Design review of a minibinder against flagellar assembly factor FliW

The binder covers a broad surface of FliW from Oscillospiraceae, made mostly of loops and strands, where aromatic and aliphatic side chains lie among exposed backbone groups and charged residues.

Target sequence: MKVNTRTFGEIEISENDIITFEQPILGFEENKRYVFMIDESLNGEFIWLQCLDDTDLCFVLANPKTLNQEYAPTFEEDIAKVIGKGTYEMWLVMVVADNFGESTVNLKSPIVVNLDERRAAQFIAEEDYTIRYKLFENVKED

Starting binder, 65 residues in three helices: EEDLEEDEEMKEEILENIEEAMGDKGSEEEAEELAEDYIENFRIRRRVSPEELKRLFRRYRRRRR

A model of the two together, with the target as the first chain:
Amino acid sequence: MKVNTRTFGEIEISENDIITFEQPILGFEENKRYVFMIDESLNGEFIWLQCLDDTDLCFVLANPKTLNQEYAPTFEEDIAKVIGKGTYEMWLVMVVADNFGESTVNLKSPIVVNLDERRAAQFIAEEDYTIRYKLFENVKED
Amino acid sequence: EEDLEEDEEMKEEILENIEEAMGDKGSEEEAEELAEDYIENFRIRRRVSPEELKRLFRRYRRRRR
Repeated sequence: MKVNTRTFGEIEISENDIITFEQPILGFEENKRYVFMIDESLNGEFIWLQCLDDTDLCFVLANPKTLNQEYAPTFEEDIAKVIGKGTYEMWLVMVVADNFGESTVNLKSPIVVNLDERRAAQFIAEEDYTIRYKLFENVKED
Repeated sequence: EEDLEEDEEMKEEILENIEEAMGDKGSEEEAEELAEDYIENFRIRRRVSPEELKRLFRRYRRRRR
């Protein structure tokens, strides 16, 4: 199907590409259907999550491998009961700052995607993780 | 201006939704910060293309400050 988006213009997607959120992103409870927009040059470190229910809505997600710390959140919910059993992938919602080097990621409420079922949810970590982790503060001269 | 008033209305709607969804798993301060972050993120992201973001990601990933 063809979808007009603010971020990417017109895109063509298959129904098999649609990611359905079982627990929507906090604050966006009416927005349940998304597609990943992937650029191979970013080596899986960053992706776009394009909403299909509101085509002006698009999130930038960061892979936890971009962090300079251990990140192992736990949740009250059983992930499998929410999004099914499968191969899971975790993503962090990024806030792109006006000064890009000050951009942050939300460690408190990660998104978990079941790659096999194409179901996802945003969970809230039991640990006291920050919602404003400065992603590039440790990308200084080595 | 009207953009600021729309942002305030959108923030309040988002904040109310966040508070309801978080319940006791987060503080009111965290919910407020998250709502602010979403408003800021939408305004900035609307002006920065995927190609410009890609260039910024690569620059900052390799930066050595």

Helix 1 lies against target L26 to F28. Helix 2 runs from target K108 and R132 past F59 and V96, and helix 3 covers target D39, F46, W48 and F100. All structures and changes in binding described here are computed, and none has been checked by measurement.

1. With R46P and Y60H, the binder is predicted to hold the target less tightly. P46 loses touch with target R6, ending a close approach of like charges, while H60 keeps the tyrosine's neighbours and adds a hydrogen bond to the target G101 backbone. Proline may disturb the end of helix 2 enough to outweigh both, since binder Y38 and N41 each lose a backbone partner. The starting design remains the running best.

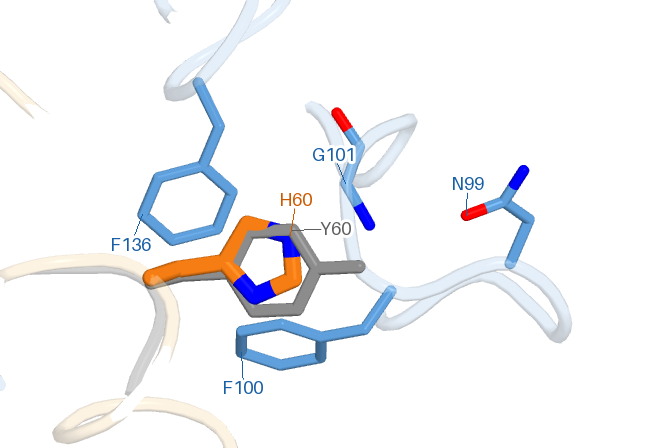
Y60H near target F100, G101 and F136, with the old side chain gray, the new one orange and target residues blue. In every panel, a dashed line is a polar contact in that particular model; the text goes by what most predictions agree on, which may be fewer bonds.

2. Under R45I, K54N and F57I, predicted binding is better. Binder position 45 shifts from target C58 and V60 to W48 and V96, a nonpolar setting suited to isoleucine. N54 trades a salt bridge with target D39 for hydrogen bonds to D39 and W48. The smaller I57 keeps target L42, F46 and F100 but loses V60 and M94. A better fit around W48 is plausible, though no swap is isolated. All three carry forward.

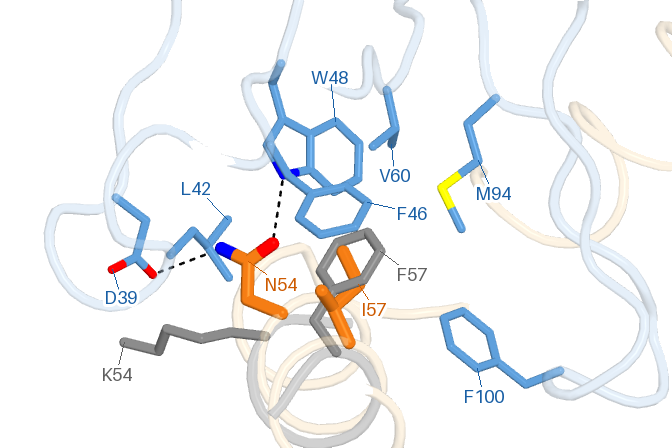
F57I and K54N with target D39, L42, F46, W48 and F100.

3. The K25T, E33D and Y38F variant binds far worse in the model. T25 loses the salt bridges to target E76 and E77, and the shorter D33 keeps only a backbone hydrogen bond with target R132. Lacking a hydroxyl, F38 gives up the bond to the target L26 backbone and moves to V93 and V95. Any of these polar losses could matter, and the swaps are dropped.

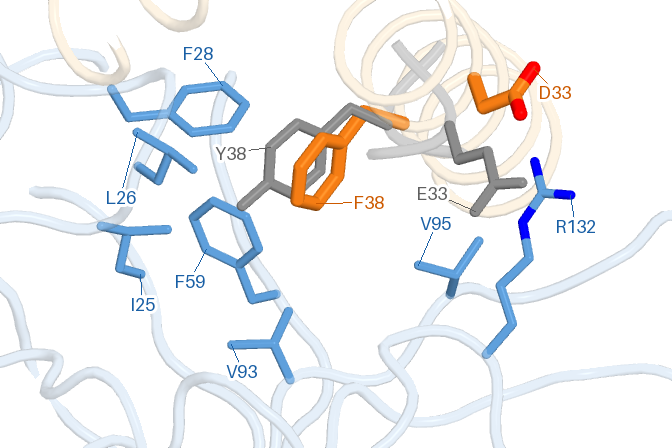
Y38F and E33D with target L26, F28, F59, V93, V95 and R132.

4. According to the structural model, N17R, N41M and N54L together decrease binding. Each replaces a hydrogen-bonding asparagine: binder positions 17 and 41 lose their bonds to the backbone of target G27 and V96, and L54 rests against target D39 and W48 without bonding to either. Contact alone probably compensates poorly for leaving those polar groups unpaired. The running best stands.

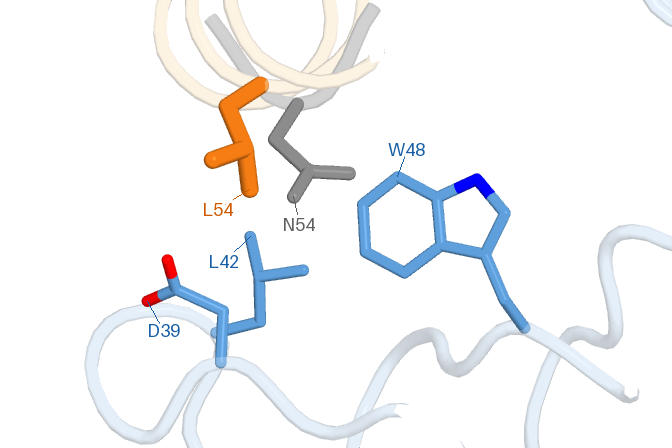
N54L with target D39, L42 and W48.

5. The N41T, I44V and R61Y variant gains predicted affinity. T41 preserves the hydrogen bond to the target V96 backbone and also sits against that residue, while V44 keeps target V96 and D98. Y61 gives up a salt bridge to target E45 and lays its ring against E45, F46 and T66. Closer packing at either 41 or 61 may explain the gain. All three swaps enter the running best.

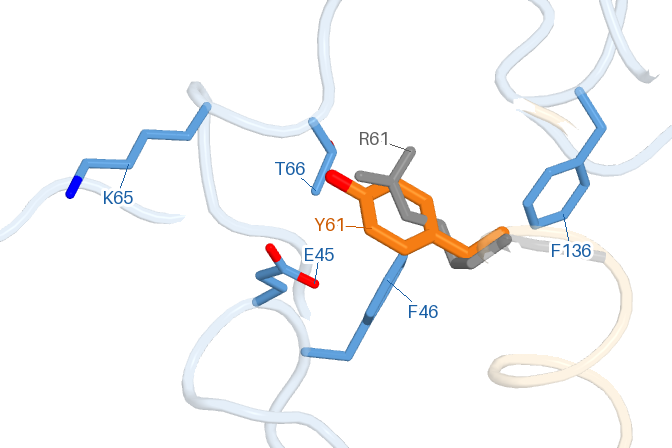
R61Y with target E45, F46, T66 and F136.

6. With I18R, L53A and Y60E, the binder is expected to bind much less tightly. R18 leaves target L26 and only grazes G27, and A53 no longer reaches target V96. E60 keeps the tyrosine's neighbours but puts a charge beside target F100 and F136. Lost hydrophobic burial is a likely cost, and binder K25 also loses its salt bridges. Nothing carries forward.

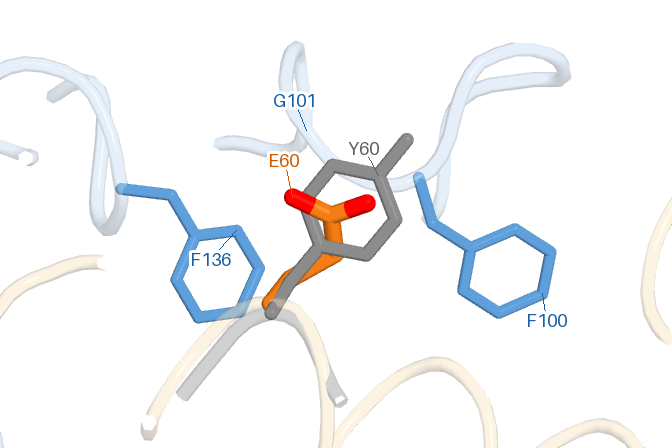
Y60E with target F100, G101 and F136.

7. Under N17H, A21N and Y38V, computed binding is far worse. H17 retains the bond to the target G27 backbone, and N21 adds one to target E29. V38 still touches target F28 but loses F59 and the L26 backbone bond. The contacts make position 38 the likeliest cause, without isolating it. The running best is unchanged.

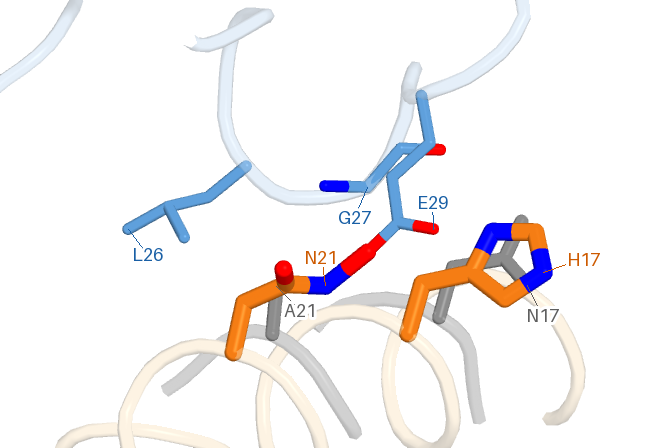
N17H and A21N with target L26, G27 and E29.

8. For the L34I, E40R and P50S variant, the prediction is about the same binding. Binder position 34 moves from target L26 to I131, and S50 keeps target F8 and W48 while losing T7. R40 leaves target A97 and D98 and approaches R132, exchanging one like-charge neighbour for another. These positions seem tolerant, unless the effects cancel. The swaps are not kept.

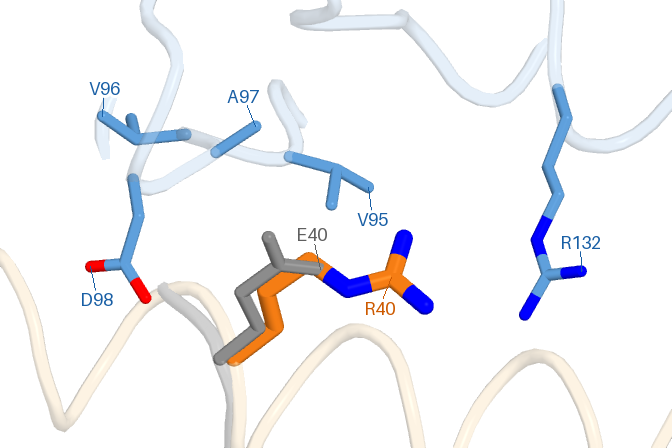
E40R with target A97, D98 and R132.

9. In the structural model, K25R, Y38M and T41V sharply decrease binding. R25 keeps the salt bridges to target E76 and E77 and adds hydrogen bonds. M38 and V41, however, lack the hydroxyls that bond to the backbone of target L26 and V96, and binder N17 lets go of target G27. Those losses appear to outweigh the arginine's gains, and the running best stands.

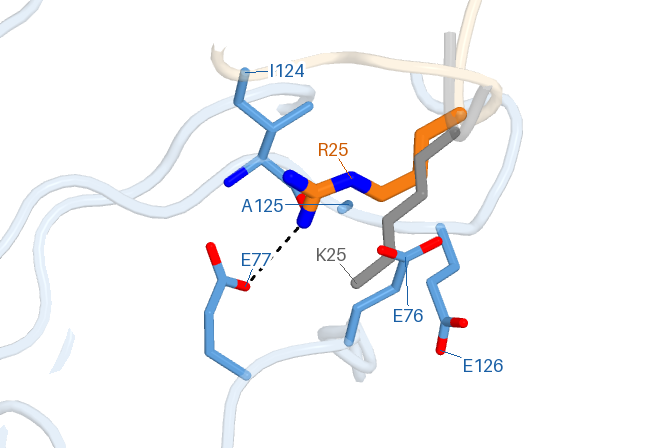
K25R with target E76, E77, I124 and E126, the old binder overlaid on the new pose.

10. The E40F, F42Y and N54R variant suffers a large loss of predicted affinity. F40 stays by target A97 and D98 but loses the D98 backbone bond. Y42 keeps target L57 and loses F28 and F59, suggesting that its hydroxyl fits this nonpolar patch poorly. R54 forms a salt bridge with target D39 but no longer bonds to W48. Binder Y38 also loses its hydrogen bond. The variant is set aside.

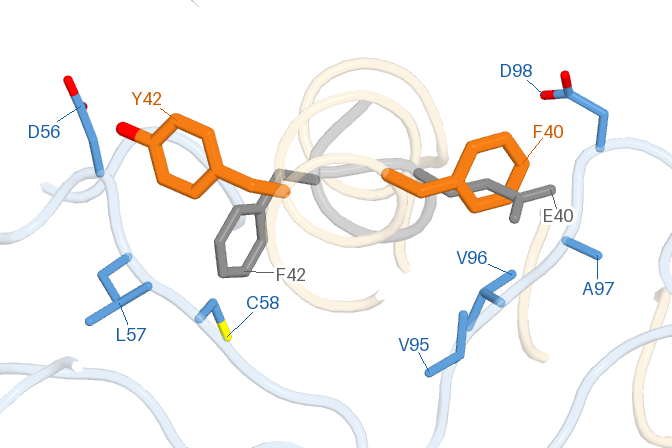
E40F and F42Y with target L57, A97 and D98.

11. With E30Q, D37S and N54Y, the modelled binder holds less tightly. Q30 and S37 lose the salt bridges to target K108 and R132, respectively. Y54 still bonds to target W48, but no longer to D39. Removing acids that face basic target residues is a plausible cost, although the tyrosine may contribute. None of the swaps is retained.

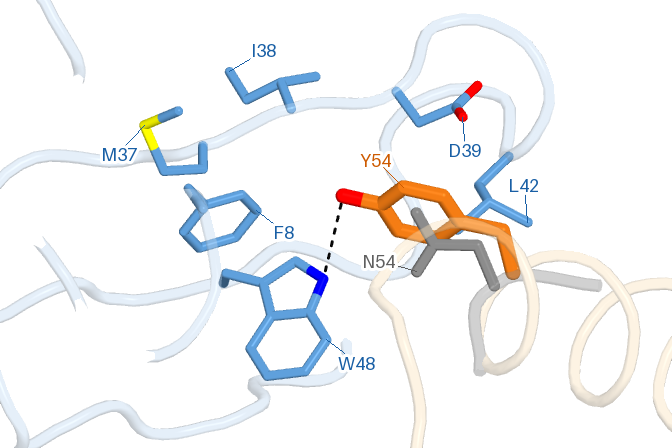
N54Y with target D39, L42 and W48.

12. Under I18V and R43G, predicted binding is essentially unaffected. The shorter V18 only brushes target L26 and G27, and binder position 43 has no lasting target contact before or after. Full contact from I18 therefore seems dispensable. The running best stays as it is.

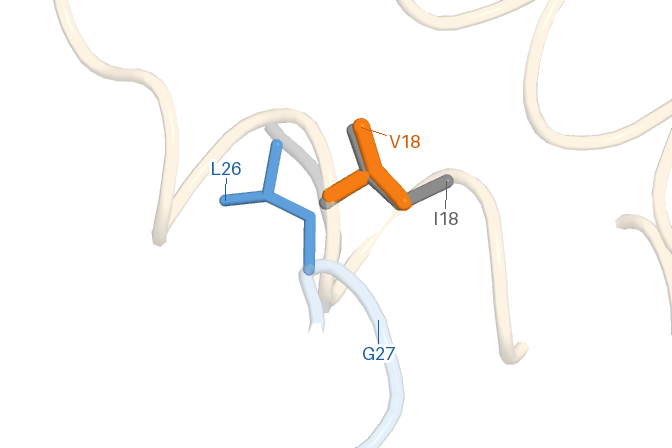
I18V with target L26 and G27.

13. The I14L and L53I variant binds better in the model. Both swaps change branching while preserving size and hydrophobicity. L14 keeps target F28 and adds G27, whereas I53 keeps target W48 but loses V96 and F100. Helix 1 may sit more snugly, but the contacts do not clearly explain the gain. Both swaps carry forward.

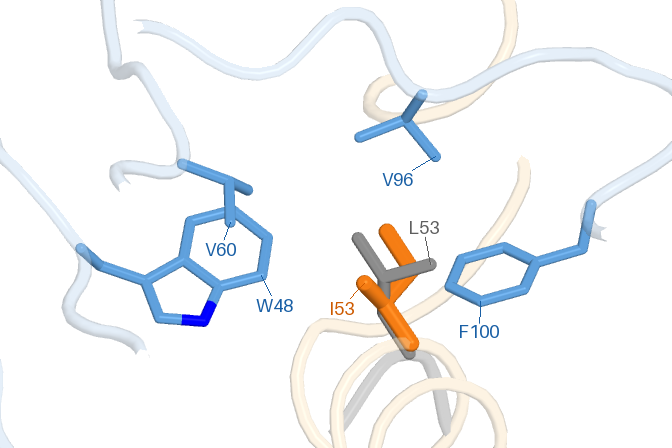
L53I with target W48, V60, V96 and F100.

14. According to the model, M22N and P50K greatly decrease binding. Binder M22 lies against target L26, K108 and I124, whereas the shorter, polar N22 makes only glancing contact, and binder K25 and E30 lose contacts too. K50 keeps target T7, F8 and W48 but brings a charge to that largely aromatic patch. Either swap could be costly, and both are dropped.

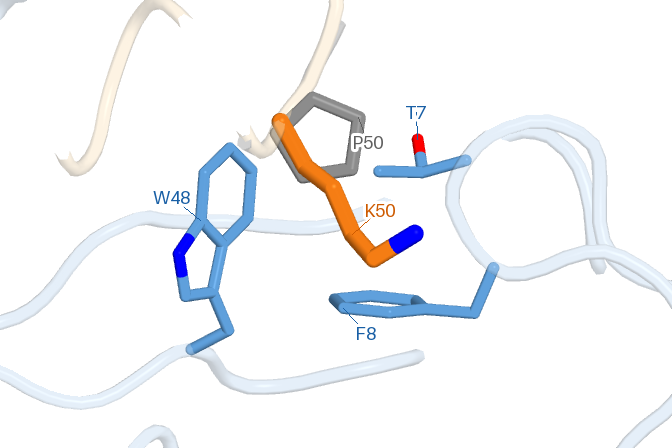
P50K with target T7, F8 and W48.

15. The Y38F, I53K and N54K variant loses much of its predicted affinity. F38 stays against target F28 and F59 but cannot bond to the L26 backbone. K53 scarcely reaches target W48, and K54 regains the salt bridge to target D39 while losing the W48 hydrogen bond. The missing hydroxyl and the loosening around W48 are both credible causes. The running best holds.

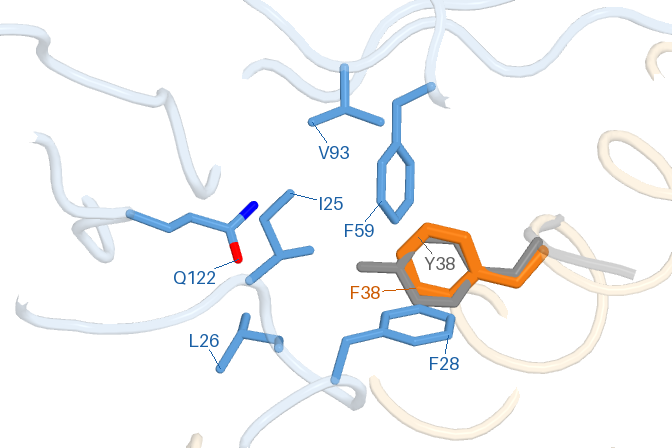
Y38F with target L26, F28 and F59.

16. With L14A and T41S, the binder is predicted to bind far less tightly. A14 is too short to reach target F28. S41 preserves the bond to the target V96 backbone but lacks threonine's methyl group and leans on V95 instead. Because that bond survives, lost nonpolar packing is the likelier explanation. Neither swap is kept.

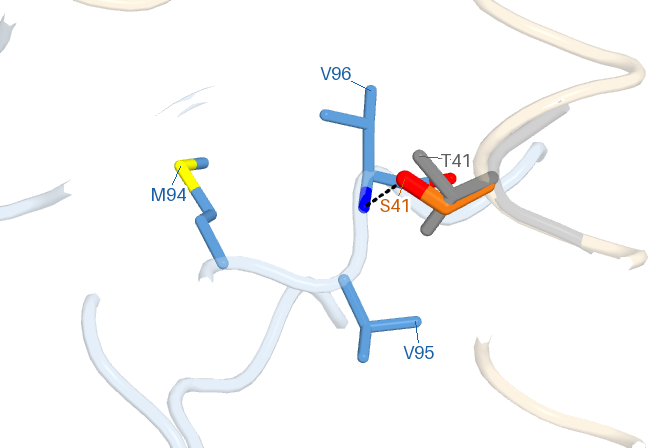
T41S with target M94, V95 and V96.

17. Under I45L, P50A and N54E, computed binding is about the same. L45 keeps target W48, exchanges C58 for V60 and adds a backbone hydrogen bond with R6. A50 retains target F8 and W48. E54 still bonds to target W48, though its charge lies close to that of target D39. Continued coverage of W48 may explain the tolerance. The swaps are not adopted.

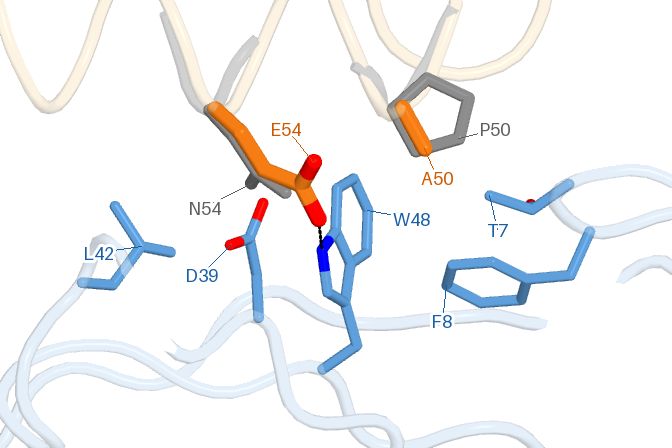
N54E and P50A with target T7, F8, D39, L42 and W48.

The best design overall is variant 13, which carries I14L, N41T, I44V, R45I, L53I, K54N, F57I and R61Y. It is predicted to bind far better than the start, and its interface is modelled with confidence.

Final sequence: EEDLEEDEEMKEELLENIEEAMGDKGSEEEAEELAEDYIETFRVIRRVSPEEINRLIRRYYRRRR

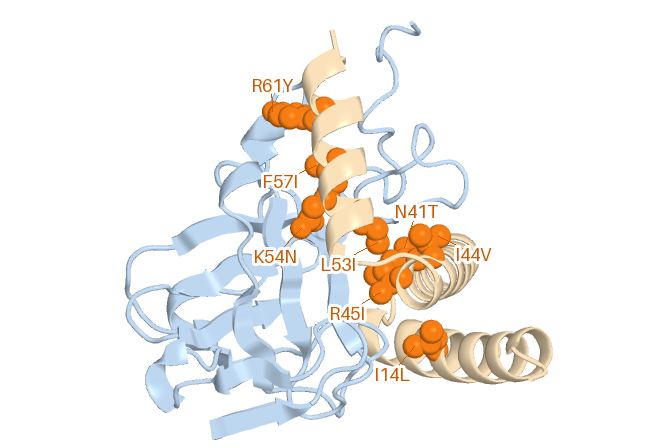
The final complex, with the target pale blue, the binder pale orange and side chains that differ from the start as orange spheres.

The predictions favor a binder that covers FliW's hydrophobic patches while pairing the polar groups beside them. Every variant combines swaps, so preferences at single positions are inferences. The most consistent is tyrosine at binder position 38, with its ring against target F28 and F59 and its hydroxyl on the L26 backbone: every variant replacing it fares far worse, even with phenylalanine. Binder T41 similarly combines packing with a bond to target V96, N17 pairs with the target G27 backbone, and N54 bonds to both target D39 and W48.

For nonpolar contact, the predictions favor binder L14 and F42 at target F28, binder M22 at target L26 and I124, and branched aliphatic side chains at binder positions 45, 53 and 57 around target W48 and F46. Tyrosines at binder positions 60 and 61 extend that cover to target F136. For charge, they favor a basic side chain at binder position 25 facing target E76 and E77, and acids at binder positions 30, 33 and 37 facing target K108 and R132.

There appears to be room for binder V18, I34, R40, G43 and a small residue at 50. The changes to avoid, on these predictions, are shrinking binder positions 14 or 53 to alanine, placing charged or polar groups against the hydrophobic patches, putting proline at the end of helix 2, and removing the side chains that bond to the target backbone at L26 and V96.